A binder to this site on the DUF5082 domain-containing protein from Clostridium faces a mixed chemical problem. The surface is helical, with leucines, isoleucines and tyrosines set among lysines and acidic residues. Covering the nonpolar side chains releases water, but burying a charge without a partner costs energy.

Target sequence: MGDKEYYKTKMVEYEKARDKLASYKEELDRYLDSCRTDFKDFNTVYEASYNLQGEVMDNFNYKSEDFSKEVNQLFGKIEDDISIIDNQRAEADELYNKYRQLYEEACECDN

Starting antibody Fv: VH: QVQLQQSGTELVMPGASVKMSCKASGYTFTDYDMHWVKQRPGQGLEWIGSINPGKGKTSHNEKFKGKATLTVDESSSTAYMQLSSLTSEDSAVYFCSRVDPPLGIGDYWGQGTSVTVSS VL: DIVLTQSPAILSVSPGERVSFSCRASQNVYQLLHWYQQRTNESPRLIIKYDDMLESGIPSRFSGSGSGTDFTLSINSVESEDIADYYCQQSTYDPTTFGGGTKLELK

In silico complex, binder last:
């Protein structure tokens, strides 16, 4: 494989990799936003229901705090996964730009 | 052409150390990470660790911390792996592999170095 | 560590048959799942990357598919040169891990 064809091949591969990773990041971003909205809506309904049922339920508030802690840990994991995917997307984009430049330079030398 | 030429077969005694090499050519040595992979006879592949030749930064599978030491000589485009305190569990073929950072895929592999730890 | 479970351990086929290799991850690896071929006494050779991208120089009879935790490598018409061990690899999480392999052999 000549240098020009090699550069084009790598450029196309990193573009595809970048675009795949970007799509996954967008999907995870939307998923996280949906989960945060559901959690907020749950807390609103939960607080209204609790207030109607009485003030003796301090133990119930304690269990609600444990649930919130678990949900926030899940949010943390999703955010960590988004960061992993975005870092790899960014490096694929850097490699795409590197090989695009090399390919364009190889094309100029042929002309 | 990208080539990874590994050093030859090692026959060693238990408790000894061995240092093997992987000489790279056909690409800019500092642009790619070098991975090391273990394969015991009739077994699958196990990642040992990686080294960034430009920065010297290493990463290890926890299982191999203290067992494997990864170094490079940038001037000769050669990566090295030293295995210490050898046991029969270390008898295997060891591959070096060029890896696109941070993609983690081995696009070119050396021919392997066979290590046999005699009883 | 992410466990990759490949099944079956051995596939026996005749030339010209379609064959599929399974790789199941212990958690979501987001298509950072790759396939290698290793012939007897040879080094591994990258064949599929990012779940479904064919490596340059690999015959088009090879293909990959899957999502999240379940991945498949397929050969649509097996040739004798395809007799080898096949391994999947995930590169999402440290440490990178490989599956136990599936051996392809002729009947």

All structures and binding outcomes here come from computation, and none has been measured. Residues are numbered sequentially along each chain, without an antibody numbering scheme. Each variant is compared with the parent sequence, the best design so far.

## Variant 1: light-chain 30 and 49

The changes are light-chain Tyr30Trp + Lys49Asn. Tyr30, in CDR-L1, lies against target Tyr24, Leu28, Asp81 and Ile85 and hydrogen-bonds to Asp81. Framework Lys49 forms a salt bridge with target Glu13, though near the like-charged Lys10.

The variant is a poorer predicted binder. Trp30 keeps all but the target Tyr24 contact, while Asn49 finds no steady partner. Either loss could be responsible.

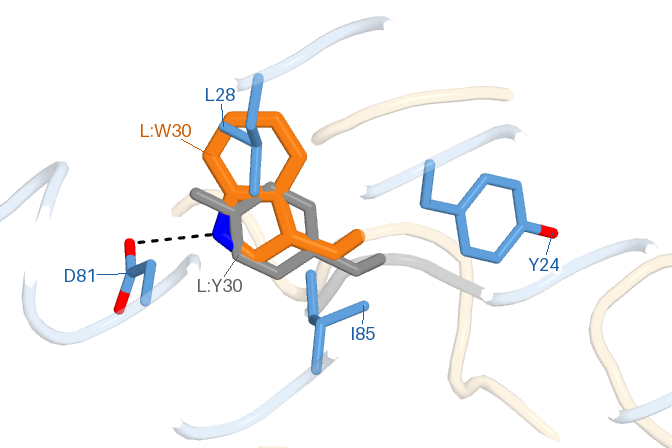
Light-chain Tyr30Trp beside target Tyr24, Leu28, Asp81 and Ile85, with the old side chain gray, the new one orange and target residues blue. The close-ups each come from a single predicted structure, whose polar contacts are dashed; the description keeps to bonds found in a majority of the models.

## Variant 2: light-chain 30, 32 and 52

Light-chain Tyr30Asp + Leu32Glu + Asp52Asn alters the same tyrosine, a leucine touching target Leu21, and an aspartate paired with target Lys20.

This is a far poorer predicted binder, and it cannot be placed reliably on the target. Two new carboxylates facing nonpolar surface, one near target Asp81, are a plausible cause.

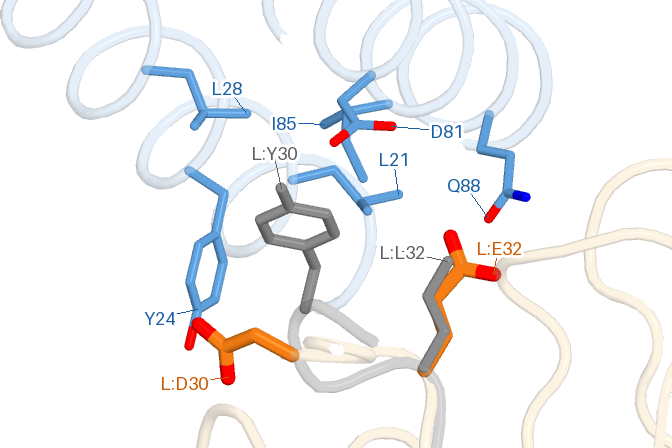
Light-chain Tyr30Asp + Leu32Glu laid onto the parent's pose, near target Leu21, Tyr24, Leu28 and Asp81.

## Variant 3: light-chain 30 and 50

In light-chain Tyr30His + Tyr50Arg, Tyr30 is replaced along with a CDR-L2 ring resting on target Ala17.

The result is a poorer predicted binder that docks differently. His30 moves to target Met1 and Thr9, while Arg50 pairs with target Glu15 and contacts Val12 and Lys16. The new salt bridge apparently does not repay the loss of the original fit.

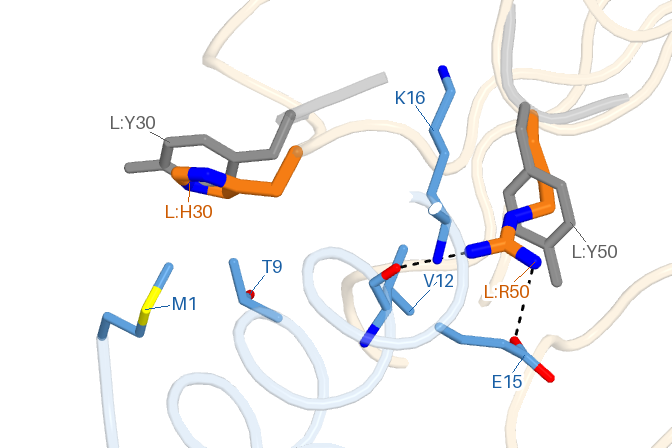
Light-chain Tyr30His + Tyr50Arg, with the parent laid onto the new pose, near target Met1, Thr9, Glu15 and Lys16.

## Variant 4: heavy-chain 102 and light-chain 32

Heavy-chain Pro102Arg + light-chain Leu32Lys replaces a CDR-H3 proline lying against target Glu91 and the leucine that meets target Leu21.

The pair gives a much poorer predicted binder with no dependable pose. Lysine may be costly to bury against a leucine, and removing proline may loosen the loop.

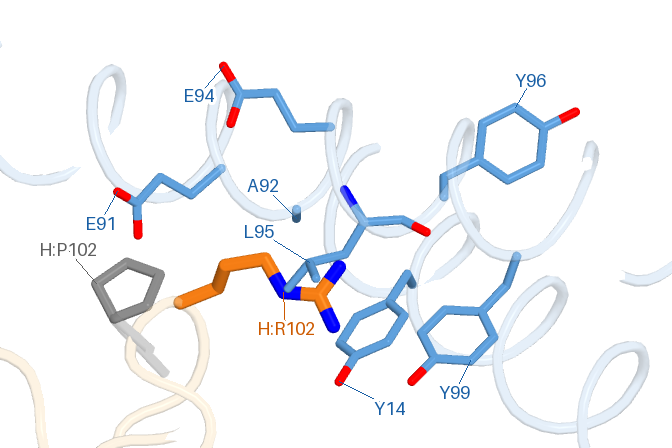
Heavy-chain Pro102Arg laid onto the parent's pose, near target Tyr14, Glu91 and Leu95.

## Variant 5: heavy-chain 103 and light-chain 30

Next comes heavy-chain Leu103Gln + light-chain Tyr30Lys. Leu103 has no steady target contact, whereas Tyr30 covers the patch around target Leu28.

This variant is a poorer predicted binder, in another pose. Gln103 touches target Met11 and hydrogen-bonds to Glu15 and Tyr96, while Lys30 meets only target Met1. A flexible lysine probably cannot replace the ring's broad packing surface.

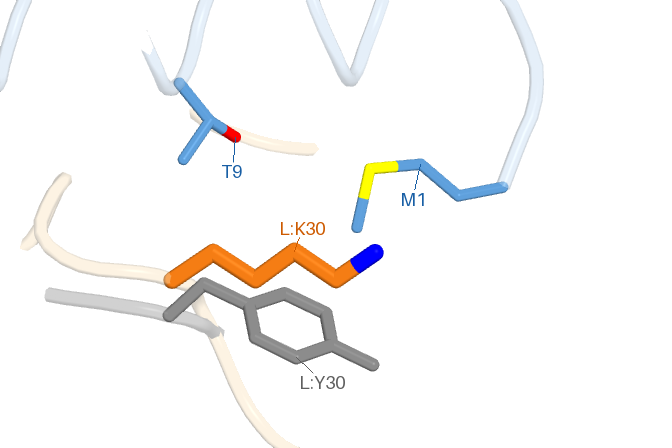
Light-chain Tyr30Lys, with the parent laid onto the new pose, beside target Met1 and Thr9.

## Variant 6: heavy-chain 100 and 102, light-chain 31

The changes are heavy-chain Asp100Met + Pro102His with light-chain Gln31Val. Asp100 pairs with target Lys10 and hydrogen-bonds to Tyr14, Pro102 touches target Glu91, and Gln31 hydrogen-bonds to target Tyr24.

Together they make a poorer predicted binder. Met100 only grazes target Tyr14, the His102 backbone bonds to target Gln88, and Val31 touches target Lys20 and Tyr24 without a hydrogen bond. Several polar contacts vanish, perhaps with too little packing in return.

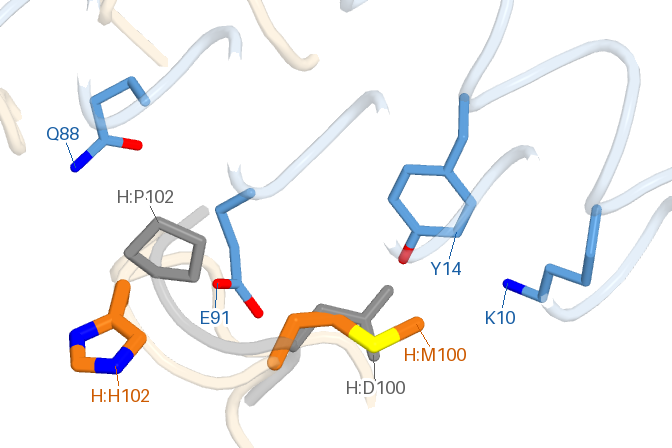
Heavy-chain Asp100Met + Pro102His with target Lys10, Tyr14, Gln88 and Glu91.

## Variant 7: heavy-chain 100, light-chain 50 and 56

Heavy-chain Asp100Ser joins light-chain Tyr50Arg + Ser56Phe. Asp100 engages target Lys10 and Tyr14, Tyr50 covers target Ala17, and Ser56 hydrogen-bonds to target Glu13.

The variant is a far poorer predicted binder, and its placement is uncertain. In the parent's pose, Arg50 would sit near target Lys16 and Lys20, so repulsion may contribute.

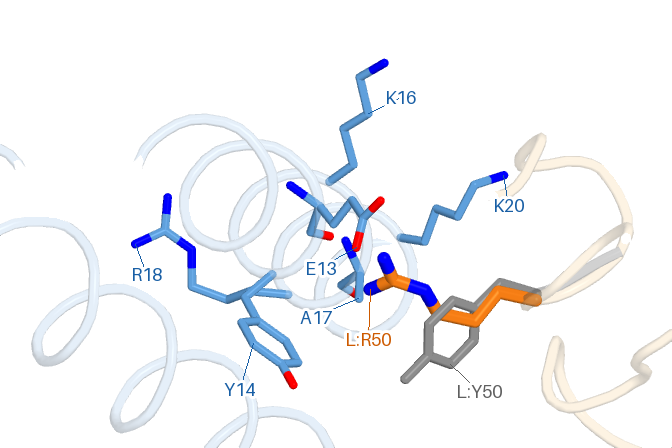
Light-chain Tyr50Arg laid onto the parent's pose, near target Lys16, Ala17 and Lys20.

## Variant 8: light-chain 32 and 53

Light-chain Leu32Ser + Met53Gln makes two nonpolar residues polar. Leu32 touches target Leu21, and Met53 lies along target Glu13, Lys16 and Lys20.

What emerges is a much poorer predicted binder without a trustworthy pose. Lost hydrophobic contact is a likely reason, since even charged target residues have carbon stems to pack against.

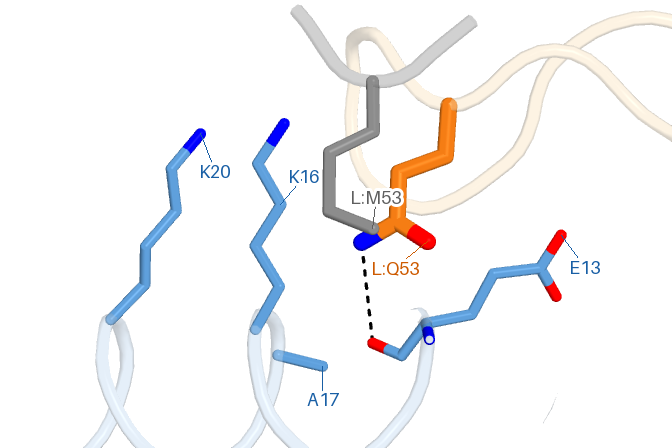
Light-chain Met53Gln with target Glu13, Lys16, Ala17 and Lys20.

## Variant 9: heavy-chain 31, light-chain 52 and 93

Heavy-chain Asp31Glu accompanies light-chain Asp52Tyr + Tyr93Asn. The aspartates pair with target Lys98 and Lys20, respectively. Tyr93, in CDR-L3, hydrogen-bonds to target Asp81 and leans on Ile84.

This too is a far poorer predicted binder, with no settled position. Removing an aromatic contact and a charge pair may explain it, but their effects cannot be separated.

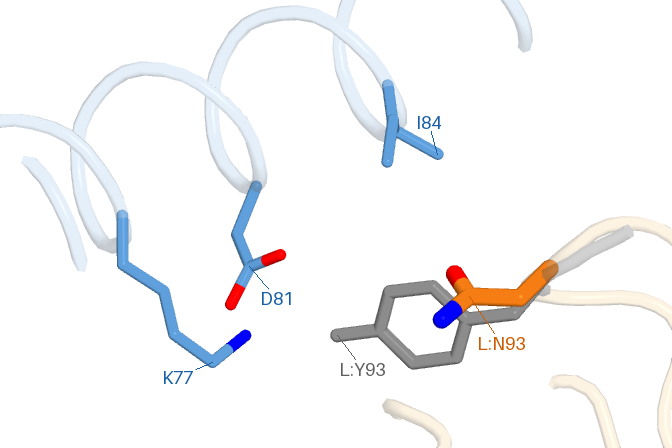
Light-chain Tyr93Asn laid onto the parent's pose, near target Lys77, Asp81 and Ile84.

## Variant 10: light-chain 32

Light-chain Leu32Ile exchanges the residue touching target Leu21 for its isomer.

The variant is a better predicted binder and becomes the parent sequence. Ile32 keeps target Leu21 and also reaches Gln88. Branching closer to the backbone seems to fill this space better while staying nonpolar.

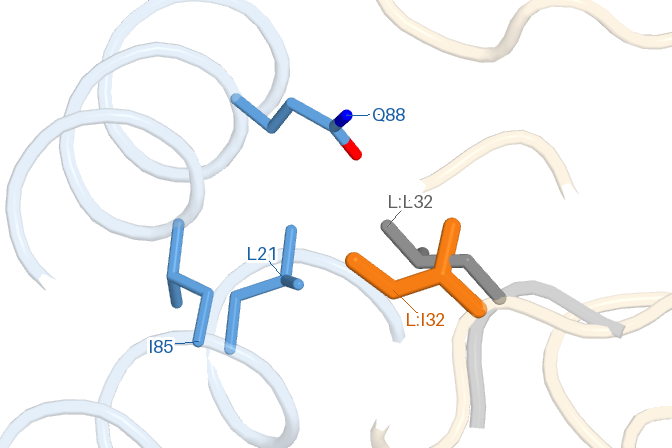
Light-chain Leu32Ile with target Leu21, Ile85 and Gln88.

## Variant 11: heavy-chain 100 and light-chain 30

The changes are heavy-chain Asp100Gly + light-chain Tyr30Trp. Asp100 now contacts target Lys10, Tyr14 and Leu95, and Tyr30 contacts target Leu28, Asp81 and Ile85.

It is a comparable predicted binder, so the parent sequence stays. The pose shifts, leaving Gly100 without a steady partner and Trp30 against target Met1 and Thr9. These contacts do not explain the tie.

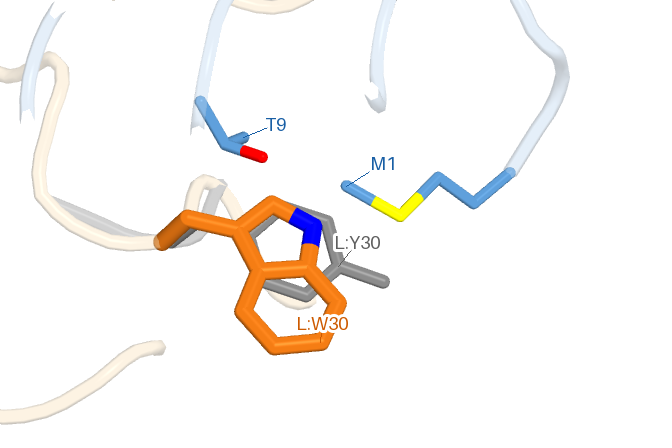
Light-chain Tyr30Trp, with the parent laid onto the new pose, beside target Met1 and Thr9.

## Variant 12: light-chain 50, 56 and 91

Light-chain Tyr50Phe + Ser56Leu + Ser91Gly removes three hydroxyls. Tyr50 covers target Ala17, Lys20 and Leu21, Ser56 brushes target Met1, Thr9 and Glu13, and the Ser91 backbone hydrogen-bonds to target Gln88.

A better predicted binder results, and all three changes carry forward. Phe50 and Gly91 preserve the old contacts, Leu56 settles against target Met1 and Thr9, and heavy-chain Pro102 gains a backbone bond to target Gln88. Added nonpolar contact may help, though no change is tested alone.

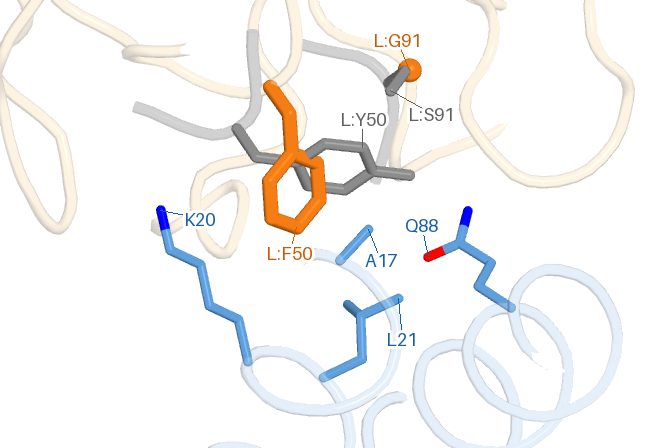
Light-chain Tyr50Phe + Ser91Gly with target Ala17, Lys20, Leu21 and Gln88.

## Variant 13: light-chain 32 and 54

In light-chain Ile32Met + Leu54Arg, the outgoing isoleucine touches target Leu21 and the leucine just skims target Glu13.

The variant is a far poorer predicted binder. Met32 still meets target Leu21, but Arg54 has no steady partner. Light-chain Phe50 loses target Leu21, and heavy-chain Pro102 loses its bond to target Gln88. Either change could be unsettling these other contacts.

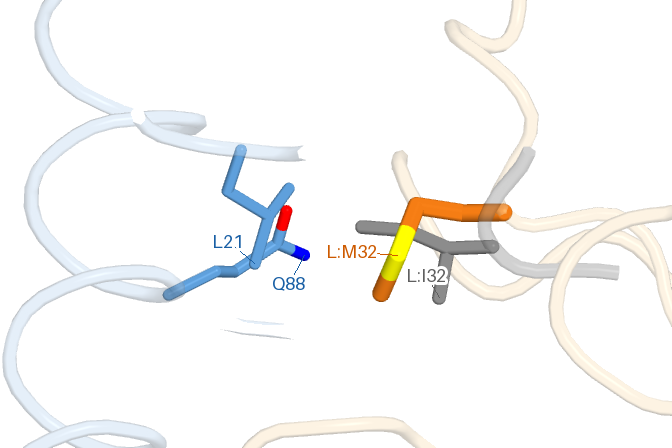
Light-chain Ile32Met with target Leu21 and Gln88.

## Variant 14: heavy-chain 100 and light-chain 56

Heavy-chain Asp100Val + light-chain Leu56Ile replaces an aspartate hydrogen-bonded to target Tyr14 and a leucine lying on target Met1 and Thr9.

This is a better predicted binder and the new parent sequence. Val100 rests against target Tyr14, and Ile56 adds target Tyr6. Heavy-chain Leu103 takes over the backbone bond to target Gln88 from Pro102, and light-chain Asp52 pairs with target Lys16. Closer nonpolar packing may outweigh the hydrogen bonds lost from Asp100 and from heavy-chain Tyr32 to target Tyr99.

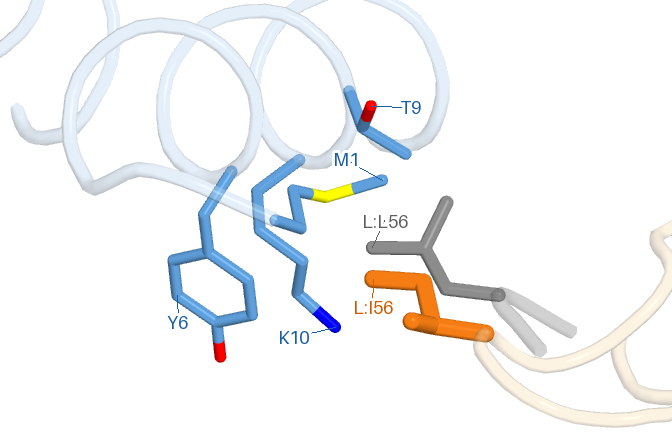
Light-chain Leu56Ile with target Met1, Tyr6, Thr9 and Lys10.

## Variant 15: heavy-chain 32, light-chain 30 and 50

Heavy-chain Tyr32Ile comes with light-chain Tyr30His + Phe50Ser. Tyr32 grazes target Tyr99, Tyr30 spans target Tyr24, Leu28, Asp81 and Ile85, and Phe50 covers target Ala17, Lys20 and Leu21.

The combination is a much poorer predicted binder and docks differently. Heavy-chain Ile32 has no steady contact, His30 shifts to target Met1 and Thr9, and Ser50 makes only a backbone bond to target Lys16. Replacing two well-packed rings probably undermines the original pose.

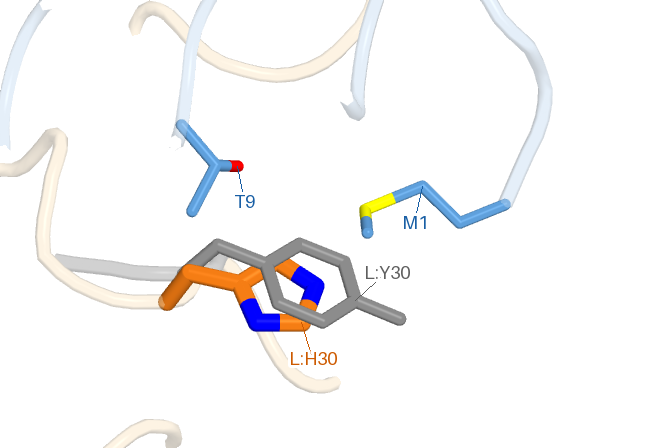
Light-chain Tyr30His, with the parent laid onto the new pose, beside target Met1 and Thr9.

## Variant 16: light-chain 27, 31 and 91

The changes are light-chain Gln27Asp + Gln31Ile + Gly91Lys. Gln27 brushes target Lys77, Gln31 touches target Lys20 and hydrogen-bonds to Tyr24, and the Gly91 backbone bonds to target Gln88.

They yield a far poorer predicted binder. Asp27 pairs with target Lys77, and light-chain Asp51 and Asp52 with target Lys20. However, Ile31 trades its hydrogen bond for contact with target Leu21, and both Lys91 and heavy-chain Leu103 lack backbone bonds to target Gln88. A long lysine may crowd that spot, and the extra salt bridges do not compensate.

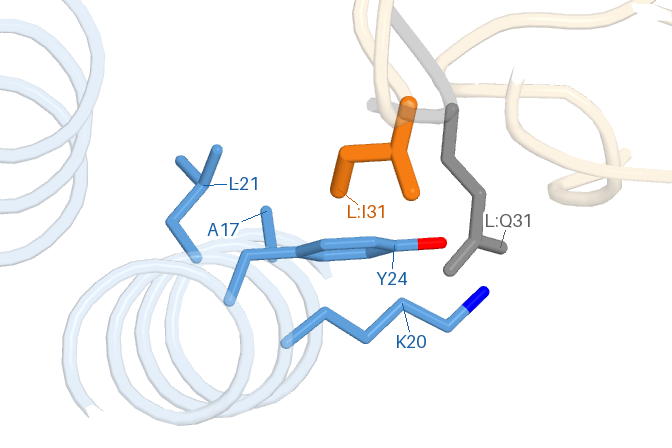
Light-chain Gln31Ile with target Ala17, Lys20, Leu21 and Tyr24.

## Variant 17: light-chain 30

Light-chain Tyr30Asn puts a small amide in place of the ring spanning target Tyr24, Leu28, Asp81 and Ile85.

Alone, it makes a far poorer predicted binder. Asn30 hydrogen-bonds to target Tyr24 and touches Ile85 but misses Leu28 and Asp81. Hydrogen bonds from light-chain Gln31 and heavy-chain Leu103 also disappear. The tyrosine's size and reach appear to anchor this pose.

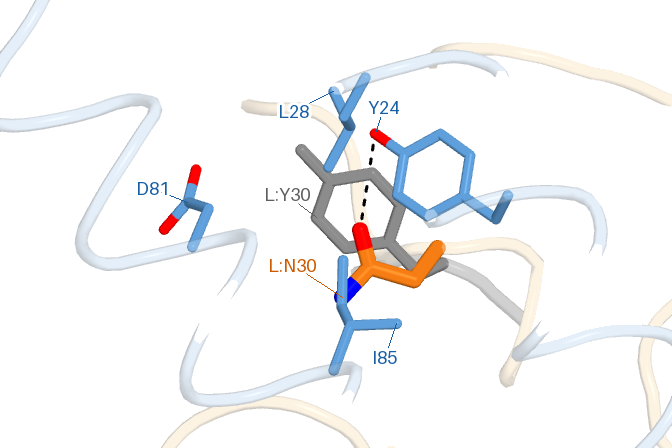
Light-chain Tyr30Asn with target Tyr24, Leu28, Asp81 and Ile85.

## Variant 18: heavy-chain 32 and 101, light-chain 32

Heavy-chain Tyr32Arg + Pro101Asn joins light-chain Ile32Lys. Tyr32 and Pro101 lightly touch target Tyr99 and Glu91, respectively, while Ile32 sits against target Leu21 and Gln88.

The variant is a much poorer predicted binder and has no reliable pose. Burying a charge beside target Leu21 is again a plausible cause, though the heavy-chain changes may contribute.

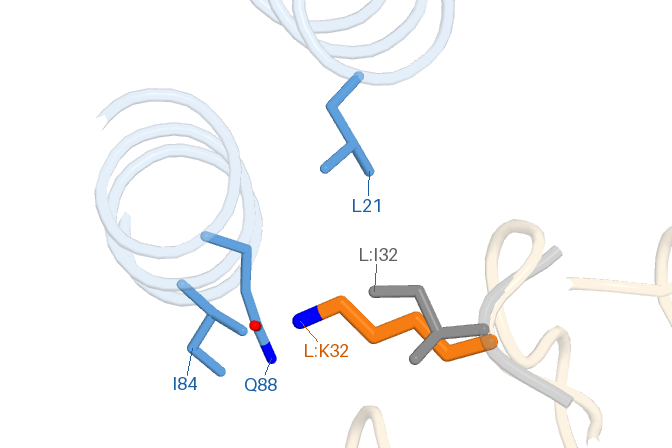
Light-chain Ile32Lys laid onto the parent's pose, near target Leu21, Ile84 and Gln88.

## The resulting design

Variant 14 is the overall best, a far better predicted binder than the start, with a confidently modelled interface. It carries heavy-chain Asp100Val and light-chain Leu32Ile + Tyr50Phe + Ser56Ile + Ser91Gly.

Final sequence: VH: QVQLQQSGTELVMPGASVKMSCKASGYTFTDYDMHWVKQRPGQGLEWIGSINPGKGKTSHNEKFKGKATLTVDESSSTAYMQLSSLTSEDSAVYFCSRVVPPLGIGDYWGQGTSVTVSS VL: DIVLTQSPAILSVSPGERVSFSCRASQNVYQILHWYQQRTNESPRLIIKFDDMLEIGIPSRFSGSGSGTDFTLSINSVESEDIADYYCQQGTYDPTTFGGGTKLELK

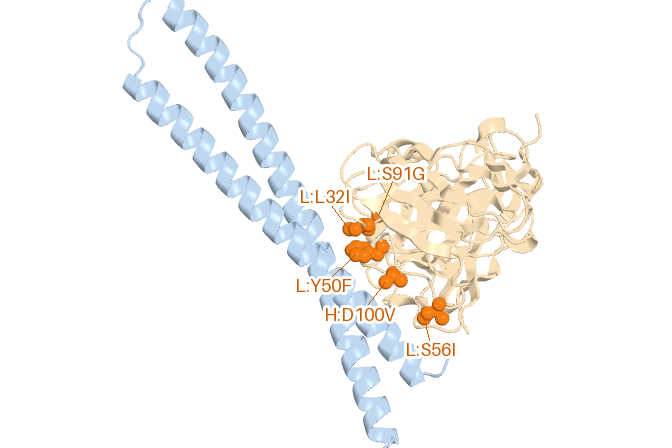
The final complex, with the target pale blue, the binder pale orange and side chains that differ from the start as orange spheres.

## What this target wants

The predictions favor an interface carried mainly by the light chain. The best-isolated preferences are light-chain Tyr30, covering target Leu28 and Ile85 while bonding to Asp81, and light-chain Ile32 against target Leu21 and Gln88.

Evidence from combined changes favors light-chain Phe50 over target Ala17 and Leu21, with compact nonpolar residues at light-chain 56, facing target Met1, Tyr6 and Thr9, and heavy-chain 100, facing target Tyr14. Light-chain 91 appears best kept small, with its backbone bonded to target Gln88. The best design also retains light-chain Met53 along the target helix, hydrogen bonds from light-chain Gln31 and Tyr93 to target Tyr24 and Asp81, and salt bridges from light-chain Lys49 and Asp52 to target Glu13 and Lys16.

The predictions argue against shrinking light-chain Tyr30, placing polar or charged side chains at light-chain 32, replacing the ring at light-chain 50 with arginine or serine, and giving up packing or backbone hydrogen bonds for extra salt bridges.